# A nanobody against an actinomycete SRPBCC protein

The target was an SRPBCC family protein from Actinomycetes, possibly a single domain of it: MAVAYASAVIGAEPDEVWELARDFGGLPGWHPAIATSEIEGGGAPSVGAVRRLTTPDGGVIRERLVALDDAQRSYTYDIIESPFAVRSYRATIHLLPITATGGTFAEWYAHFDADAADEPDLRRNFERGVFATGLAALGTRLAG

The starting binder was a 112-residue nanobody: EVQLVESGGGLVQAGGSLRLSCVASGIDELSFYMAWYRQPPGNERDWVATIWLPITRYADSVKGRFTVSRDNAKNTLYLQMNSLEPEDTATYYCWDVERQIWGQGTLVTVSS

Predicted structure:
């Protein structure tokens, strides 16, 4: 079981950041790696909902919402289907207030199971290609 | 400033091969999510190949003929194009998906 982790400081209040982040179907609105998102079956996303994501090149990622905690400003999701060579993947995005500035400390991390030969590249992809990229884009959008 | 510069285009006969390069400057490491697109004359830009380490994907029209690869020490993305056809004639662009930047393009012309 491998771990991927990234964090960033976002210069916006936690509730403002959470309003964007908590929208399970809204990932394309801020994450540059995601072109479209659809909640399968429609309706408001609740635990058990699946988001069907496409990437700019037409790749497909399907992810299930496992937990959403508005009080802690966190949500957890699984990958059901993706081009990544993982046997399992569970990730959490979590926001913490920085009381000294009024800003937000955001973290995004995953536990995943993959072949040992693939782990270093997958970890760097998740950390840089997905988590850091997304958190930076959130910060840029909300700073503005 | 981060810039992407493609090179290696030119005129080649059908059946020939070319290797395109995309050199990134202003960064320590290539993004993990990079792609090649092409724009045939008078047409829209079409996806060709993607590298999202460790994953590679290819458009159906180029599978088995084109290979995307990277050399991290040189901050360079490559597209090896074999068995070229006149329909492959286009300006080829590299795309850094994470940074949302395009290269300037390099022209490939495949003659019959």

The site included a helical stretch of the target from Asp121 to Thr133, a strand and loop region from Thr55 to Ile61, and loops carrying Pro32, Ala33, Pro83 and Phe84. The nanobody met it mainly through its three binding loops, CDR1, CDR2 and CDR3. Numbering ran sequentially along each chain, without an antibody scheme. Below, mutations are always in the binder, and target residues are identified as such.

All structures and outcomes here were computed, not measured. Each round was compared with the working design, the best one found up to that point.

## The loops facing the target's helix

Round 1 made F32Y+L53F. Binder Phe32 had rested on target Arg124 and Asn125, and Leu53 had formed a backbone hydrogen bond to the same asparagine. The result was a predicted gain, and it became the working design. Tyr32 also reached target Arg128, while Phe53 kept the backbone bond and lay against target Asp121. Broader coverage of the helix may have outweighed losses elsewhere, including the salt bridge from binder Glu29 to target Arg124, but neither mutation could be credited alone.

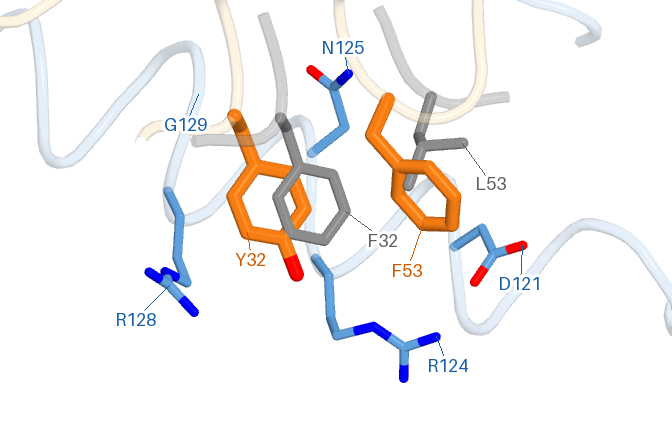
F32Y+L53F beside target Asp121, Arg124, Asn125, Arg128 and Gly129, with old side chains gray, new ones orange and target residues blue. Throughout, dashed lines are the polar contacts of just the one model drawn; the discussion ignores those that don't recur across predictions.

Round 2 introduced M34L+E98L. Binder Met34 had no consistent contact with the target, and Glu98 had touched and hydrogen-bonded to target Thr133. This variant ranked higher, so both mutations were kept. Leu34 likewise stayed off the target, whereas Leu98 settled against target Ala33, Gly129 and Thr133. Those small, uncharged residues plausibly suited leucine better than a carboxylate, which is costly to strip of water. An indirect effect of Leu34 remained possible.

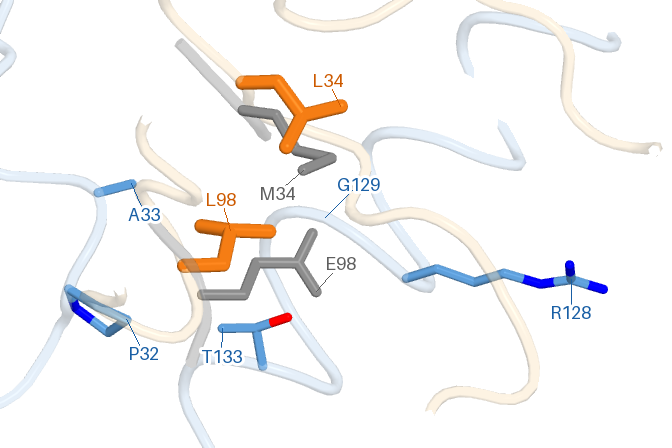
M34L+E98L near target Pro32, Ala33, Arg128, Gly129 and Thr133.

## The aromatic side chains of CDR1 and CDR2

In round 3 the mutations were Y33Q+F53S. Binder Tyr33 had packed against target Ala33 and Asp57 and hydrogen-bonded to target Thr55 and Asp57, while Phe53 had contacted target Asp121 and Asn125. The variant was expected to be a much weaker binder and was dropped. Gln33 and Ser53 only grazed their neighbors, suggesting that smaller polar side chains could not replace the surface of two rings.

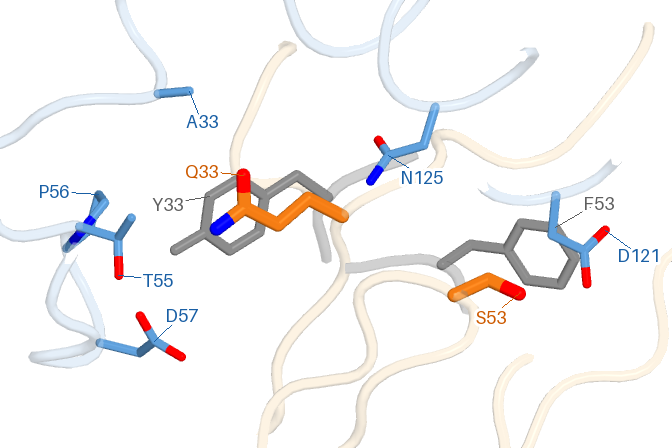
Y33Q+F53S with target Ala33, Thr55, Pro56, Asp57, Asp121 and Asn125.

Round 4 paired Y33T+W52S. Binder Tyr33 had held the contacts just described, and Trp52 had spanned target Ala33, Thr55, Ile61 and Phe84. The pair ranked far lower and was discarded. No reliable binding arrangement emerged, so there were no new contacts to interpret. Removing two large rings may have left too little to seat the nanobody.

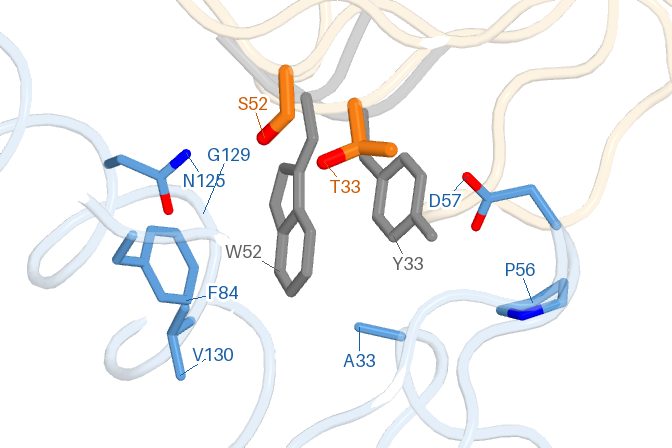
Y33T+W52S laid onto the working design's pose, near target Ala33, Pro56, Asp57, Phe84, Asn125, Gly129 and Val130.

Round 5 tried W52Y alone, exchanging the tryptophan on that largely nonpolar target patch for another aromatic residue. The predicted loss was large, and Trp52 stayed. Tyr52 touched target Phe84 and Asn125 but missed target Ala33, Thr55 and Ile61. Apparently the patch needed the breadth of tryptophan's two fused rings.

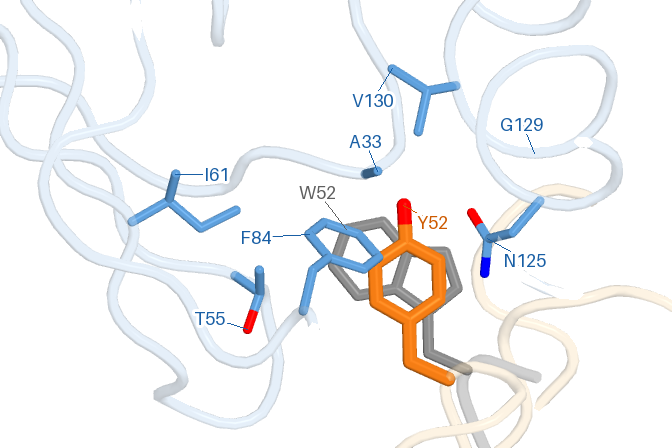
W52Y among target Ala33, Thr55, Ile61, Phe84, Asn125, Gly129 and Val130.

## Around target Asp57

Round 6 made R57W. Binder Arg57 had formed a salt bridge with target Asp57 and a hydrogen bond to its backbone. The mutation was predicted to impair binding and was not kept. Trp57 lay against the aspartate but made neither polar interaction, so packing was probably a poor substitute for a complementary charge.

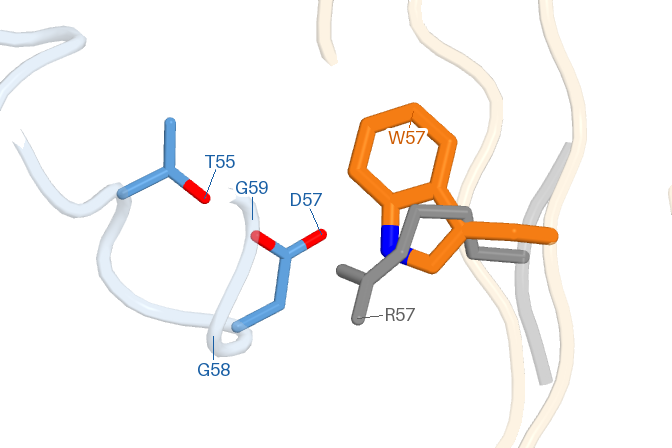
R57W beside target Thr55, Asp57, Gly58 and Gly59.

Round 7 tested Y33T by itself, replacing the binder tyrosine that had contacted target Ala33, Thr55 and Asp57. By the model, this variant was far less likely to bind, and it was set aside. It could not be placed on the target with confidence, even with Trp52 intact. Threonine still carried a hydroxyl, which suggested that the missing ring and reach mattered more.

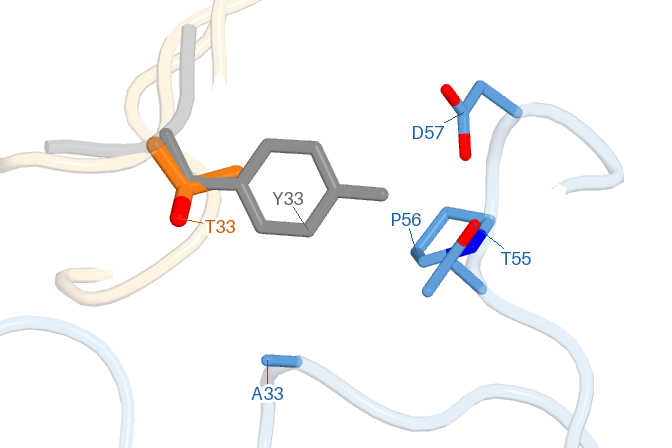
Y33T near target Ala33, Thr55, Pro56 and Asp57.

Round 8 combined E29D+Y33K. Binder Glu29 had formed a salt bridge with target Arg128, and Tyr33 had occupied its place between target Ala33 and Asp57. The variant ranked far lower, leaving the working design unchanged. Again no dependable pose was found. Lysine might have seemed a natural partner for the target's aspartate, but it lacked a flat packing surface, and the shorter Asp29 could also have contributed.

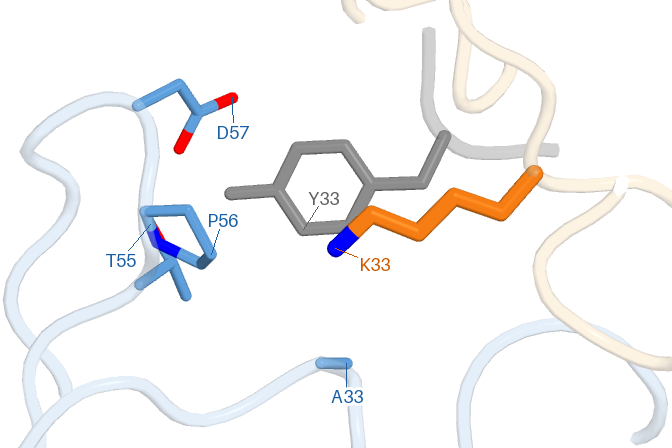
Y33K with target Ala33, Thr55, Pro56 and Asp57.

Round 9 made Y33F, removing only the hydroxyl of the binder tyrosine that had hydrogen-bonded to target Thr55 and Asp57. The variant was expected to be a stronger binder and became the working design. Phe33 packed against target Ala33, Thr55 and Pro56 without either hydrogen bond. The ring thus appeared to be the valuable part. A hydroxyl gives up bonds to water when buried, and here its new bonds may not have repaid that cost.

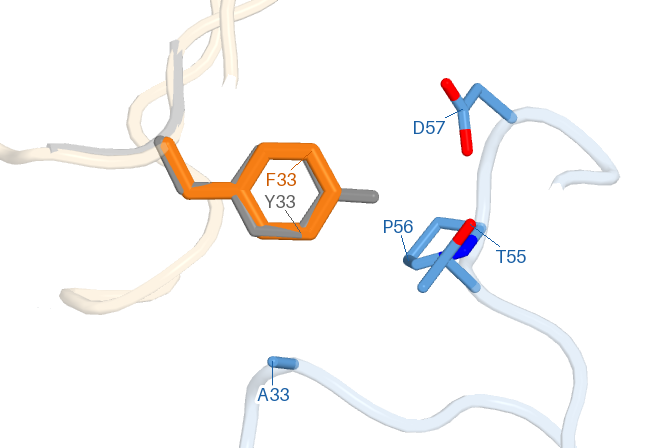
Y33F beside target Ala33, Thr55, Pro56 and Asp57.

## The helix and the neighboring target loops

Round 10 brought Y32F+I55Q. Binder Tyr32 had lain along target Arg124, Asn125, Arg128 and Gly129, and Ile55 had touched target Pro83 and Phe84. The pair was predicted to improve binding and was carried forward. Phe32, the starting residue, kept the same helix contacts, and Gln55 extended its packing to target Ala85. Binder Trp52 also reached target Pro83, Pro54 met target Leu122, and Phe33 traded target Pro56 for Asp57. Fuller coverage of the Pro83 loop may have helped, although the two mutations were not separated.

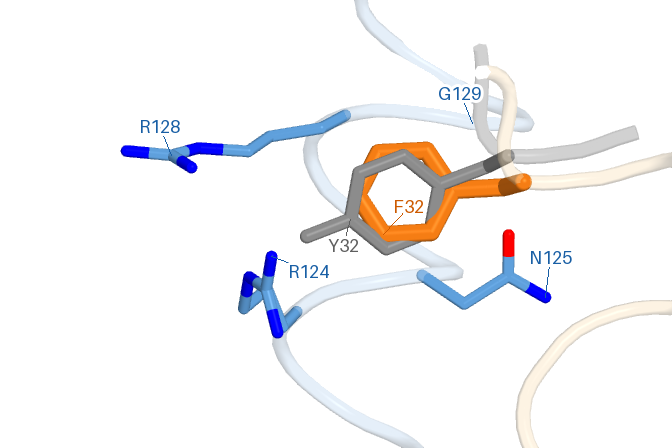
Y32F against target Arg124, Asn125, Arg128 and Gly129.

Round 11 tried F33Y+V97P. Binder Phe33 had touched target Ala33, Thr55 and Asp57, and Val97 had rested on target Pro56. A large predicted loss followed, and neither mutation was retained. Tyr33 regained its hydrogen bonds and Pro97 still met target Pro56, while binder Trp52 lost target Pro83. These contacts did not explain the size of the drop. Round 9 had favored phenylalanine over tyrosine, and proline may also have distorted CDR3.

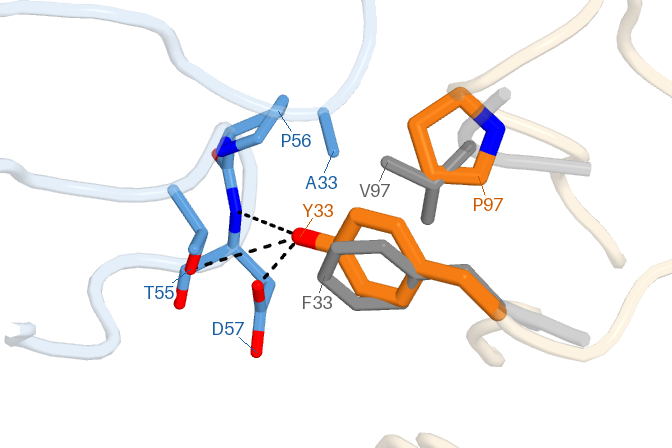
F33Y+V97P near target Ala33, Thr55, Pro56 and Asp57.

Round 12 made E29G+F53W. Binder Glu29 had paired with target Arg128, while Phe53 had touched target Asp121 and hydrogen-bonded through its backbone to target Asn125. This variant ranked lower and was dropped. Gly29 had no lasting contact, and Trp53 merely reproduced those of phenylalanine. The lost salt bridge was a plausible cause, though the bulkier ring could not be excluded.

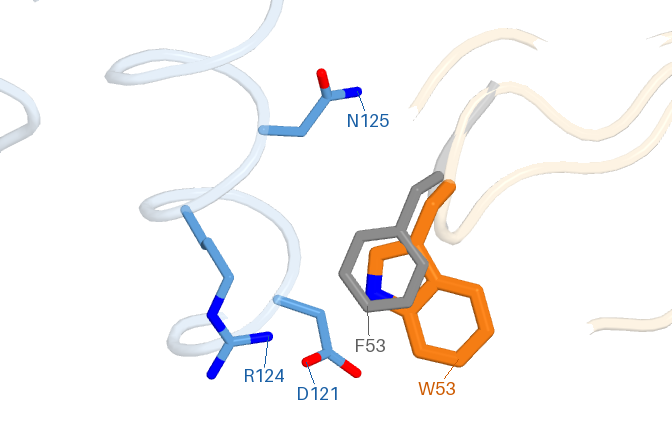
F53W beside target Asp121, Arg124 and Asn125.

## The target's Thr55 to Gly59 segment

Round 13 made R57K, keeping the positive charge of the binder residue paired with target Asp57. By the model, the variant was less likely to bind, so arginine stayed. Lys57 formed no salt bridge and only brushed target Gly58 and Gly59. Together with R57W, this suggested that the position needed arginine's reach and broad guanidinium group as well as its charge.

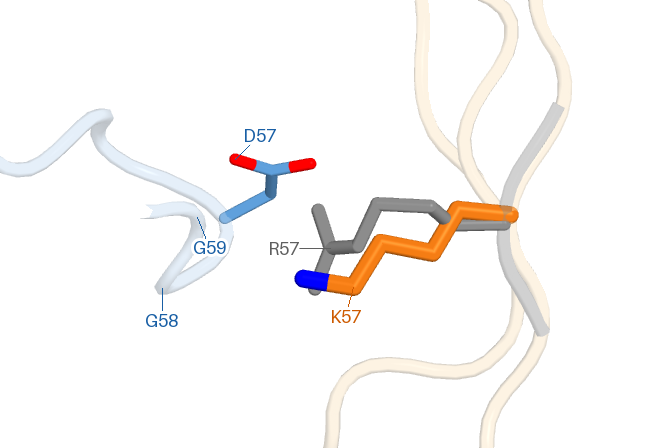
R57K near target Asp57, Gly58 and Gly59.

Round 14 joined F33L+T50P. Binder Phe33 had covered target Ala33, Thr55 and Asp57, and Thr50 had touched and hydrogen-bonded to that aspartate. The variant was expected to be a far weaker binder and was rejected. Leu33 reached only target Thr55, and Pro50 scarcely met target Asp57. Binder Phe32 also lost target Arg124 and Arg128. Reduced packing, the missing hydrogen bond and proline's backbone constraints could each have played a part.

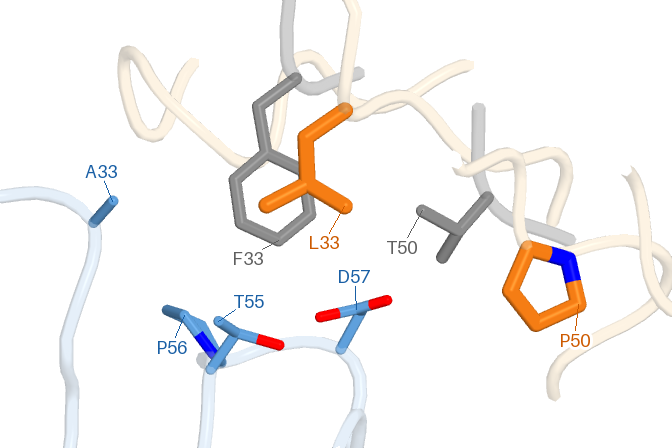
F33L+T50P with target Ala33, Thr55, Pro56 and Asp57.

Round 15 tested F33Q+Q100E. Binder Phe33 had made the same packing contacts, while Gln100 had no stable partner on the target. The pair was predicted to impair binding greatly and was not kept. Gln33 hydrogen-bonded to target Asp57 but lost the ring's packing, and Glu100 remained out of contact. This fitted the other results at binder position 33, although the added charge was not tested alone.

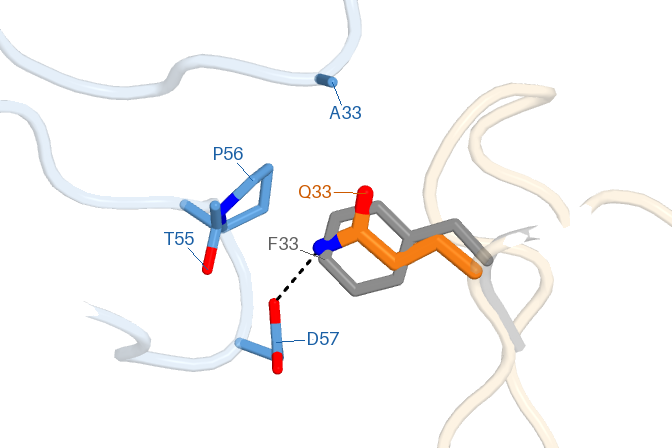
F33Q beside target Ala33, Thr55, Pro56 and Asp57.

## The interface as a whole

The best design was the one from round 10: EVQLVESGGGLVQAGGSLRLSCVASGIDELSFFLAWYRQPPGNERDWVATIWFPQTRYADSVKGRFTVSRDNAKNTLYLQMNSLEPEDTATYYCWDVLRQIWGQGTLVTVSS

It differed from the start by Y33F+M34L+L53F+I55Q+E98L, ranked far higher, and had a confidently predicted interface.

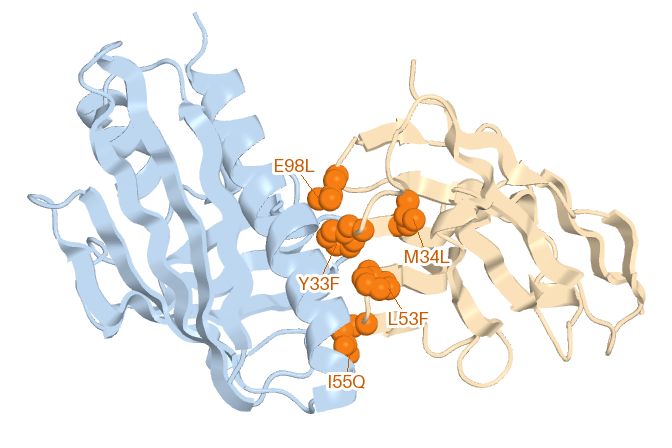
The whole final complex, with the target pale blue, the binder pale orange and side chains that differ from the start as orange spheres.

The predictions favored an aromatic core: phenylalanine at binder position 33 against target Ala33, Thr55 and Asp57, and tryptophan at 52 across the patch containing target Ile61 and Phe84. They also favored arginine at binder position 57 to pair with target Asp57, which binder Thr50 hydrogen-bonded as well.

Support for the surrounding positions came only from combined mutations. The preferred design placed Phe32 and Phe53 along the target's helix, Glu29 opposite target Arg128, Gln55 on the target's Pro83 loop, and nonpolar Leu98 near target Gly129 and Thr133.

By these predictions, a binder should avoid nonaromatic residues at 33, smaller side chains at 52, and lysine or tryptophan at 57. Prolines at 50 and 97 were suspect but never isolated. Overall, the model favored well-fitted rings and a specific salt bridge, and extra hydrogen bonds did not by themselves make a design rank higher.